# Editing a nanobody against an ABM domain protein

A phenylalanine sits on a helix of the target, a turn away from a methionine and an isoleucine, with polar side chains around it and a strand nearby. This is the site a nanobody (VHH) faces on an ABM domain-containing protein from Gammaproteobacteria. Every structure and effect here comes from computer prediction, and no binding has been measured.

Target sequence: MIVIRIRLKVDQENKHALLTHLKTEVQKNKTLSGCLTYSLYQDVSESNTYLLYEEWDNLESFNLYKNSAEFQKIMIALSPLLAGPPDSVYYDSEIVGP

Starting nanobody: QVQLVESGGGLVQAGGSLRLSCAVSGRDFTINFMGWFRQAPGKEREFVATINWVTGIKLYADSVKGRFTISRDTAKNMVFLQMNSLKIEDTALYYCAVFGFEDDPARKVMRLLDYWGQGTQVTVSS

Structure prediction before any mutation:
Amino acid sequence: MIVIRIRLKVDQENKHALLTHLKTEVQKNKTLSGCLTYSLYQDVSESNTYLLYEEWDNLESFNLYKNSAEFQKIMIALSPLLAGPPDSVYYDSEIVGP
Amino acid sequence: QVQLVESGGGLVQAGGSLRLSCAVSGRDFTINFMGWFRQAPGKEREFVATINWVTGIKLYADSVKGRFTISRDTAKNMVFLQMNSLKIEDTALYYCAVFGFEDDPARKVMRLLDYWGQGTQVTVSS
Repeated sequence: MIVIRIRLKVDQENKHALLTHLKTEVQKNKTLSGCLTYSLYQDVSESNTYLLYEEWDNLESFNLYKNSAEFQKIMIALSPLLAGPPDSVYYDSEIVGP
Repeated sequence: QVQLVESGGGLVQAGGSLRLSCAVSGRDFTINFMGWFRQAPGKEREFVATINWVTGIKLYADSVKGRFTISRDTAKNMVFLQMNSLKIEDTALYYCAVFGFEDDPARKVMRLLDYWGQGTQVTVSS
């Protein structure tokens, strides 16, 4: 299983625009083949910091998404709104139980 | 450091054609997709077309579909925009952009970065 966490920082004036784009794309991306989880969270301690959390069943499914029109659309929309580059961490993971 | 150099802009009559080119140098990151954006005076920068570097999957703005064609040469790290049936409203400064990934293994992160050219002017006259 591929686990991805993406930390997004946004200036206050761009927050509404960022959330408008992400809410739409998050709903669409939940249905992509091999996507197990696709969710957006806000840091309760830093209201301008968001976590995009993704789980994909395997690396092939994630690579198909990364090379997709869906990925291009979300990156085009977000790039001008962010306060800096997104920080992504990718884990090749296994469920520890049961 | 990544650099982009656009070329092929100019003055053309409505209904005419232009071909834009963009070369990417400074190969310190993995290209994911490249594309073209434009900005007319007093307007926000808008998306025109993108192409995925691996698959060749293309995206177009509705305003240019059927008239513009994006293509790539992966061996030369170049992207092209063939603009046909040009209209006065296509007049803008056209920017090349590249979106890619840069690893930072010391911090265990991968960063999505975007780099932009200086732009090439396209002017369509009646």

Residues are numbered sequentially along each chain, without an antibody numbering scheme. Every edit is in the binder, and each mutant is compared with the template, the best design so far.

## F101->L and L113->I

What happens when two CDR3 residues change shape but stay hydrophobic?

Prediction: Computed binding goes down, and the template stays. Binder F101 lies against target K66 and F71; leucine keeps K66 and reaches Y90 but leaves F71. Binder L113 rests on target P85, whereas isoleucine finds no steady partner. Either loss could be responsible.

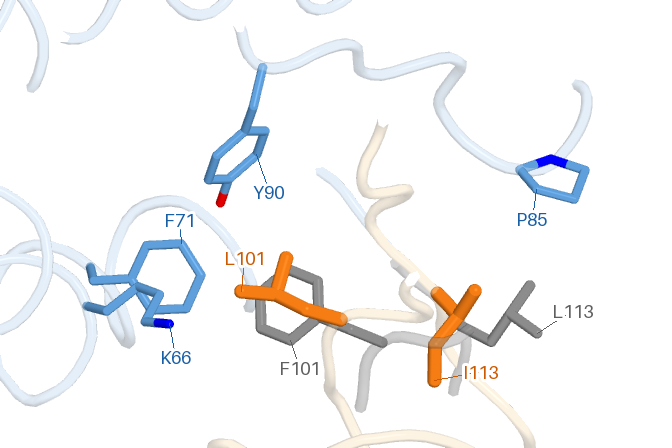
F101->L and L113->I near target K66, F71, P85 and Y90, with old side chains gray, new ones orange and target residues blue. In every panel, a dashed line is a polar contact in that particular model; the text counts only contacts that most of the models share.

## T55->E and F99->K

How does the site respond to an acid in CDR2 and a base in CDR3?

Prediction: Affinity falls in the model, so neither edit is kept. Binder position 55 only grazes target N67 either way. At binder 99, lysine replaces the ring's contact with target S79 by a hydrogen bond. That may be a poor exchange for a broad nonpolar surface, though the glutamate could also contribute.

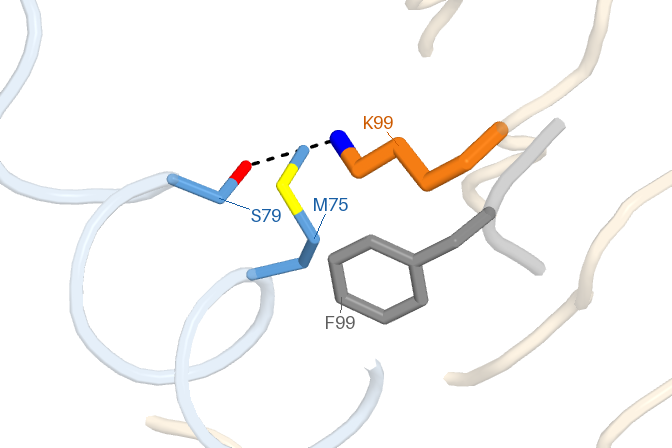
F99->K beside target M75 and S79.

## T55->N and D114->L

What follows from an amide in CDR2 and a leucine replacing an acid in CDR3?

Prediction: Computed binding goes up, and this mutant becomes the template. Binder N55 remains at the fringe of target N67. Binder D114 hydrogen-bonds to target S79, while leucine nestles against both S79 and P86. Elsewhere, binder F37 gains target P80, M110 gains target F62, and L112 forms a backbone hydrogen bond to target S88. Leucine plausibly suits this proline-rich edge, but the edits are not tested apart.

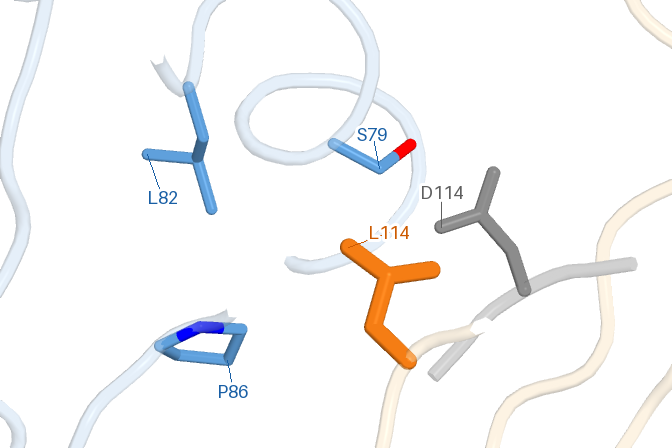
D114->L among target S79, L82 and P86.

## I51->V

What does one carbon fewer do at this CDR2 position?

Prediction: Computed binding holds steady, and the template keeps I51. Isoleucine and valine both merely brush target Q72, so there seems to be little contact to gain or lose.

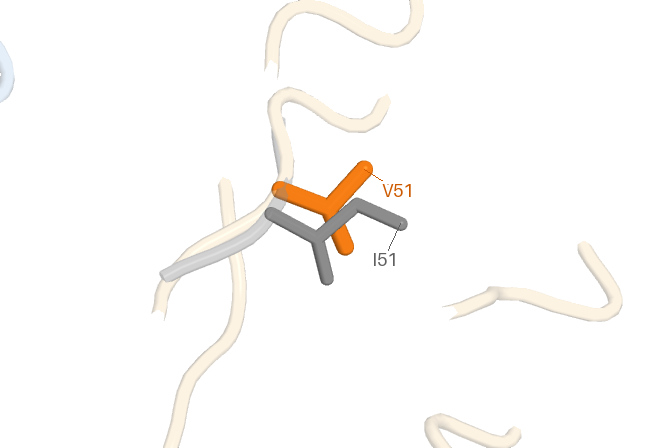
I51->V, with no target residue close enough to draw.

## N32->L and N52->D

What if a CDR1 asparagine turns hydrophobic and a CDR2 asparagine turns acidic?

Prediction: Predicted affinity stays level, and the pair is set aside. Binder N32 hydrogen-bonds to the backbone of target K66 and touches F71; leucine simply leans on K66. Binder D52 gains a hydrogen bond to target Q72, while binder T50 loses its own. The gains and losses may cancel.

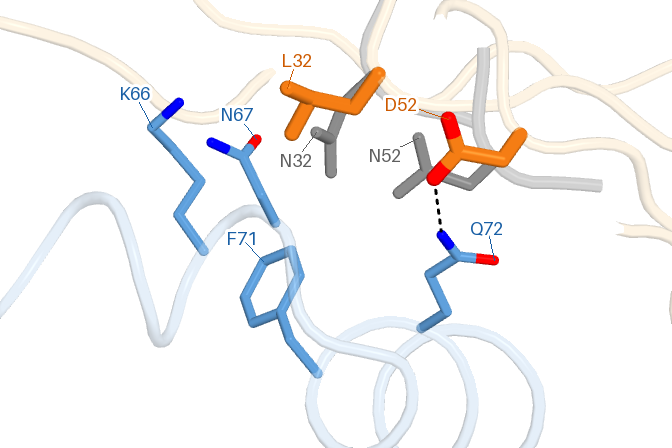
N32->L and N52->D near target K66, N67, F71 and Q72.

## F101->E

How does an acid compare with a ring in CDR3, next to a target lysine?

Prediction: Predicted affinity falls, and F101 stays. The binder's ring spans target K66, F71 and Y90. Glutamate makes a salt bridge with K66 but abandons both aromatics, and binder N32 loses its bond to the K66 backbone. A charge pair apparently cannot replace that nonpolar contact.

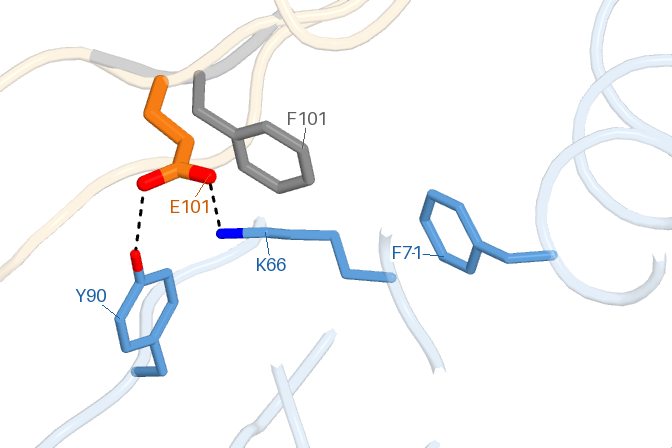
F101->E beside target K66, F71 and Y90.

## M110->I

What happens when a flexible CDR3 side chain becomes branched?

Prediction: There is no real change in computed binding, so M110 remains. The binder's methionine touches target F62 and Y90. Isoleucine gives up F62, keeps Y90 and adds a backbone-to-backbone hydrogen bond with it, seemingly an even trade.

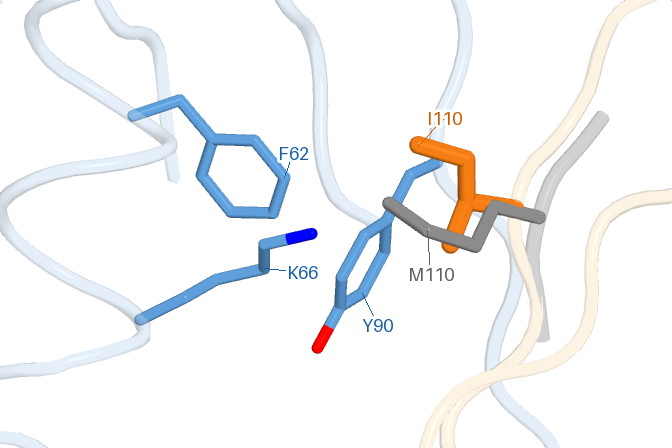
M110->I near target F62, K66 and Y90.

## T50->S and I57->K

What comes of removing a methyl group and adding a charge in CDR2?

Prediction: Modelled affinity is about the same, and the template stands. Serine retains binder T50's hydrogen bond to target Q72 but loses its contact with I76. Binder 57 only skims Q72 as either residue, while binder N52 gains a bond to it. A small hydroxyl side chain appears sufficient at 50.

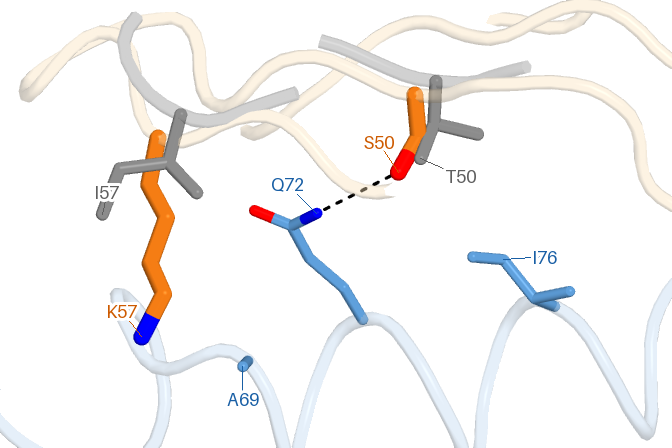
T50->S and I57->K near target A69, Q72 and I76.

## L112->A

What does trimming this CDR3 leucine to a methyl group do?

Prediction: Down goes computed binding, and L112 is retained. The binder's leucine contacts target M75 and P86, and its backbone bonds to S88. Alanine hardly reaches S88 and Y90, and the bond disappears. Leucine probably fills the space between the target's helix and strand, steadying the backbone as it does so.

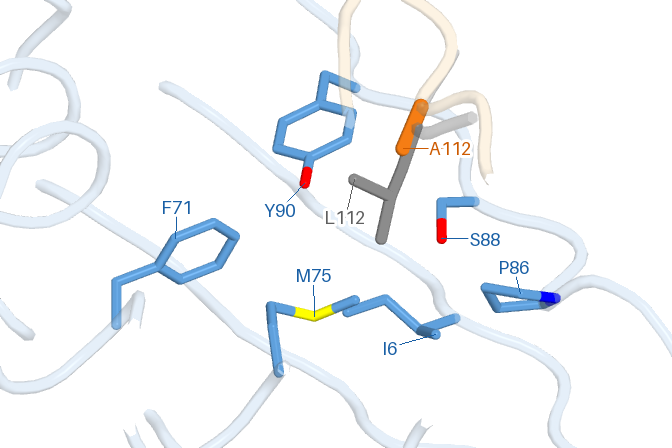
L112->A amid target I6, F71, M75, P86, S88 and Y90.

## V54->T and M110->E

How do a hydroxyl in CDR2 and an acid in CDR3 fare together?

Prediction: Predicted affinity hardly moves, and neither edit is adopted. Binder 54 stays marginal to target N67. Binder E110 loses target F62, keeps Y90 and forms a salt bridge with K66. As with isoleucine here, a new polar interaction may offset the lost ring contact.

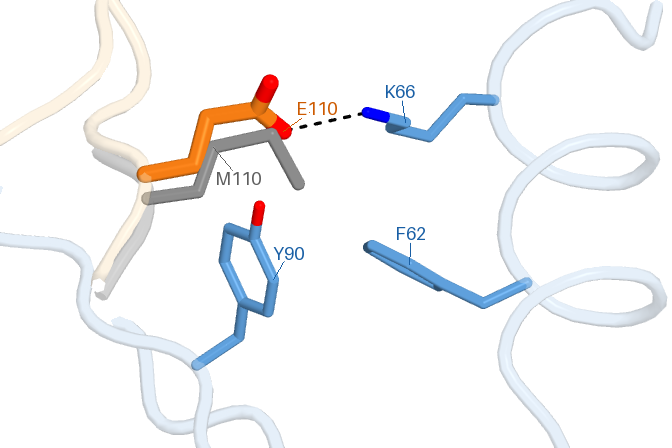
M110->E near target F62, K66 and Y90.

## R111->H

What changes when a CDR3 arginine becomes a histidine?

Prediction: Computed binding is essentially unchanged, leaving R111 in place. The binder's arginine just grazes target S88, whereas histidine hydrogen-bonds to its backbone. An added bond need not bring a net gain, perhaps because water serves those groups equally well.

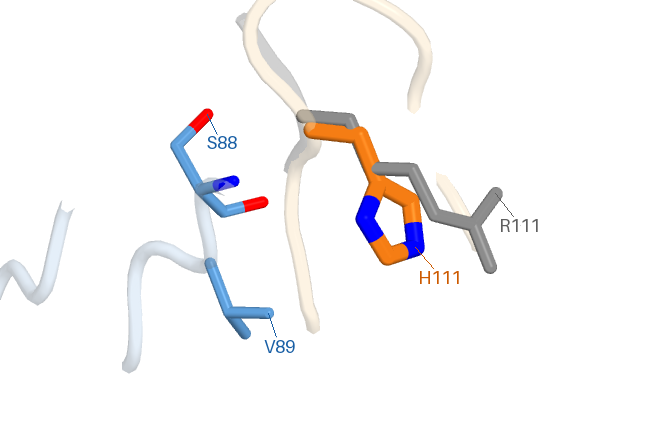
R111->H beside target S88 and V89.

## F33->I and F101->T

What if rings in CDR1 and CDR3 both give way to branched side chains?

Prediction: The modelled affinity falls, and the template is unchanged. Binder I33 preserves the phenylalanine's contacts with target F71 and Q72. Binder T101, however, loses target F71 and scarcely reaches K66 and Y90. Position 101 is the likelier cause, given the other replacements there, although this pair cannot prove it.

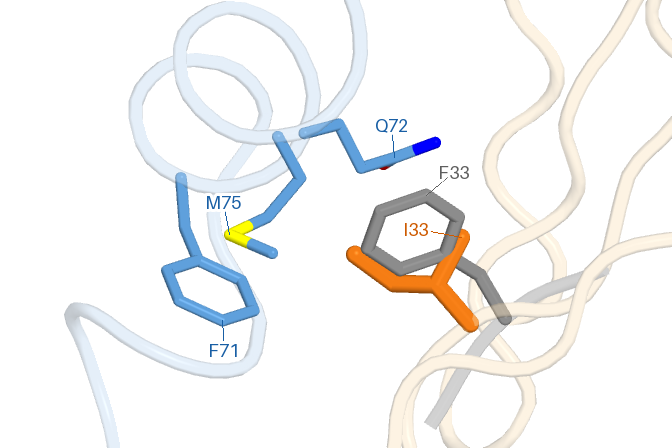
F33->I near target F71, Q72 and M75.

## T50->K

How does a long, charged side chain behave at this CDR2 position?

Prediction: Computed binding goes down sharply, and T50 stays. The binder's threonine bonds to target Q72 and sits against I76. With lysine the complex has no reliable predicted arrangement, so its contacts cannot be read. Since serine is tolerated, crowding or a buried charge is a reasonable guess.

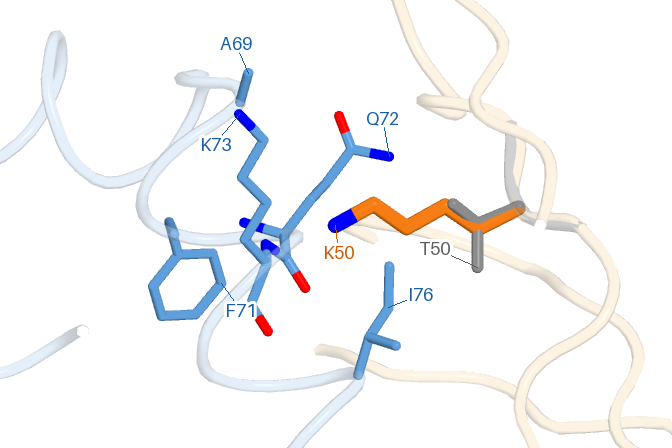
T50->K laid onto the template's pose, near target A69, F71, Q72, K73 and I76.

## N55->S and L112->I

What results from a smaller CDR2 residue and a leucine isomer in CDR3?

Prediction: Predicted affinity falls, so both edits are dropped. Binder S55 loses the asparagine's faint contact with target N67. Binder I112 keeps the backbone bond to target S88, but shifts from M75 and P86 to I6 and S88. Branching close to the backbone may fit this space less well.

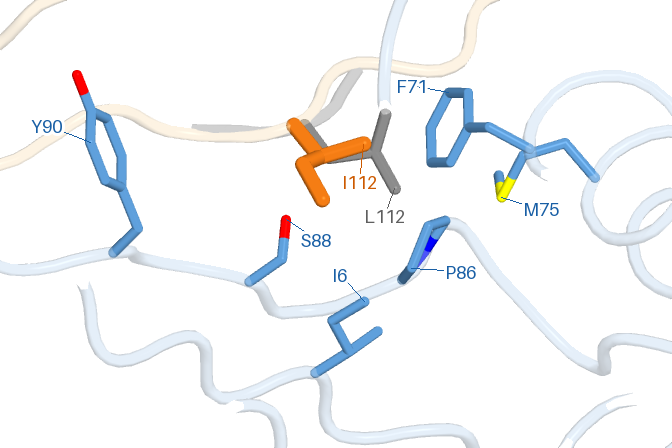
L112->I amid target I6, F71, M75, P86, S88 and Y90.

## R111->T and L112->I

What does the same isoleucine do with a threonine as its CDR3 neighbor?

Prediction: Computed binding goes down against the template, which stays. Binder 111 remains peripheral to target S88. Binder I112 touches target I6, S88 and Y90 and keeps its backbone bond, but again lacks M75 and P86. The repetition points to position 112, though isoleucine is never tested alone.

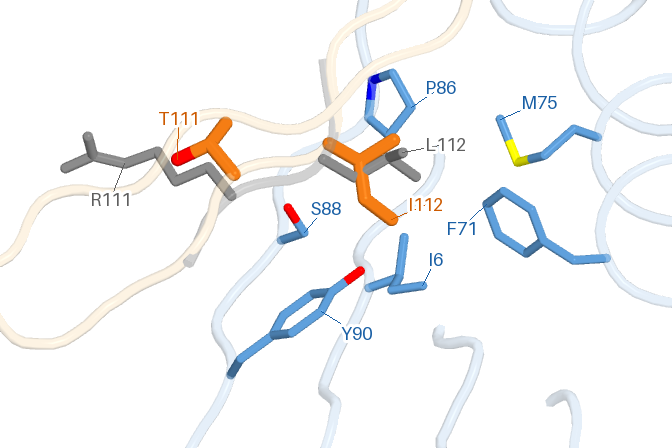
R111->T and L112->I near target I6, F71, M75, P86, S88 and Y90.

## F33->M and F101->Y

How do a methionine in CDR1 and a tyrosine in CDR3 compare with two phenylalanines?

Prediction: Affinity is predicted to stay much as it is, and the pair is not kept. Binder M33 holds target F71 and Q72 and adds M75. Binder Y101 keeps target K66 and Y90 but loses F71. Leucine and glutamate lose F71 too, so retaining an aromatic ring may be what matters, unless M33 is masking a cost.

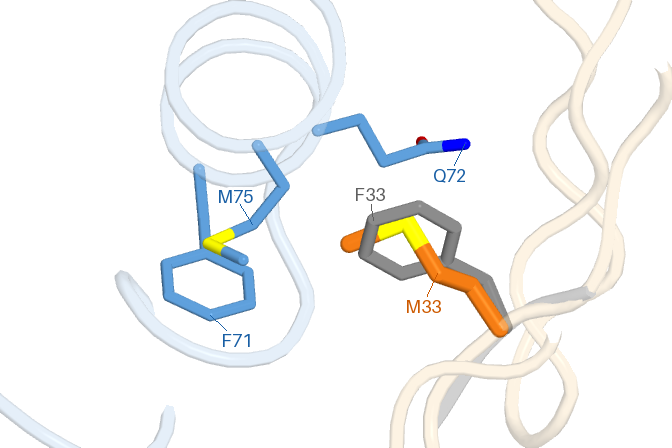
F33->M near target F71, Q72 and M75.

## F33->M and K58->I

What happens when that methionine comes with the removal of a CDR2 charge?

Prediction: Predicted affinity rises, making this the new template. Binder M33 trades target F71 for M75 and keeps Q72. Binder 58 has no steady target contact before or after, yet nearby V54 settles against target N67 and I57 gains a backbone hydrogen bond to target Q72. CDR2 may be seated better, but neither edit can claim the gain alone.

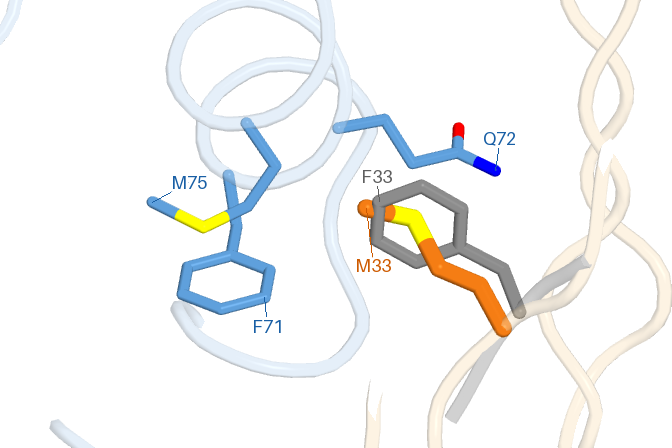
F33->M beside target F71, Q72 and M75.

## F99->W

What does a larger ring do at this CDR3 position?

Prediction: Computed binding goes up, and W99 joins the template. Like the binder's phenylalanine, tryptophan lies against target M75 and S79, and it adds a hydrogen bond to S79. Lysine offers that bond without the ring, so having both is the likely advantage.

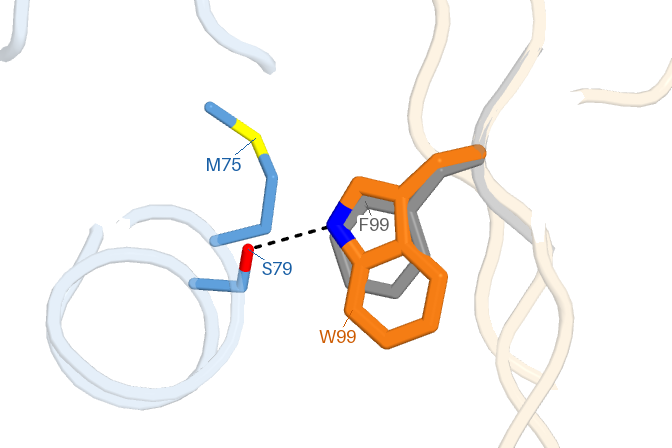
F99->W beside target M75 and S79.

## I58->L

Does side-chain branching matter at this CDR2 position?

Prediction: Modelled binding neither rises nor falls appreciably, and I58 stays. Both isomers make only glancing contact with target Q72. Binder F37 regains a contact with target I76, without evident benefit.

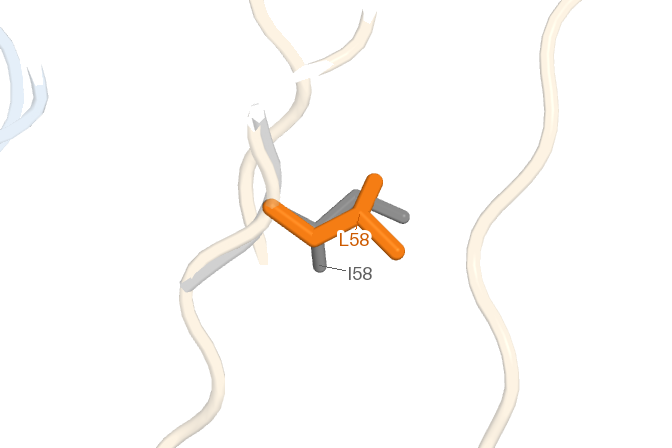
I58->L, with no target residue near enough to draw.

## The resulting design

The best design overall carries F33->M, T55->N, K58->I, F99->W and D114->L. Its predicted affinity is far above that of the starting nanobody, and its interface is modelled with confidence.

Final nanobody: QVQLVESGGGLVQAGGSLRLSCAVSGRDFTINMMGWFRQAPGKEREFVATINWVNGIILYADSVKGRFTISRDTAKNMVFLQMNSLKIEDTALYYCAVWGFEDDPARKVMRLLLYWGQGTQVTVSS

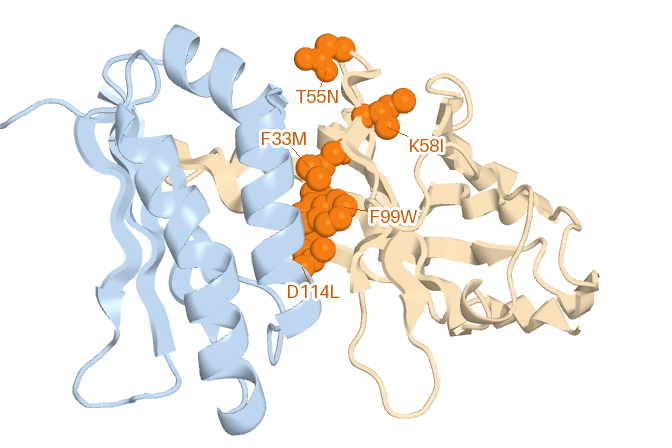
The whole final complex, with the target pale blue, the binder pale orange and side chains that differ from the start as orange spheres.

## What does this target want from a binder?

The predictions favor large nonpolar side chains in CDR3. Binder 101 is best left aromatic, facing target K66, F71 and Y90. Binder 112 favors leucine against target M75, with its backbone bonded to S88. Tryptophan at binder 99 both covers and hydrogen-bonds to target S79. Leucine at binder 114, beside target P86, belongs to a favorable pair, as does methionine at binder 33, beside target Q72 and M75.

Along the target helix, the models favor a small hydroxyl side chain at binder 50 for target Q72, while binder N32, N52 and N55 form hydrogen bonds around target K66 and N67. Binder 51, 110 and 111 accept the replacements tried with little predicted effect.

The predictions argue most strongly against lysine at binder 50, and also against shortening or reshaping L112 and against exchanging the rings at 99 or 101 for charged or smaller side chains. Here a new hydrogen bond or salt bridge is no guarantee of better computed binding, especially when it costs a broad nonpolar contact.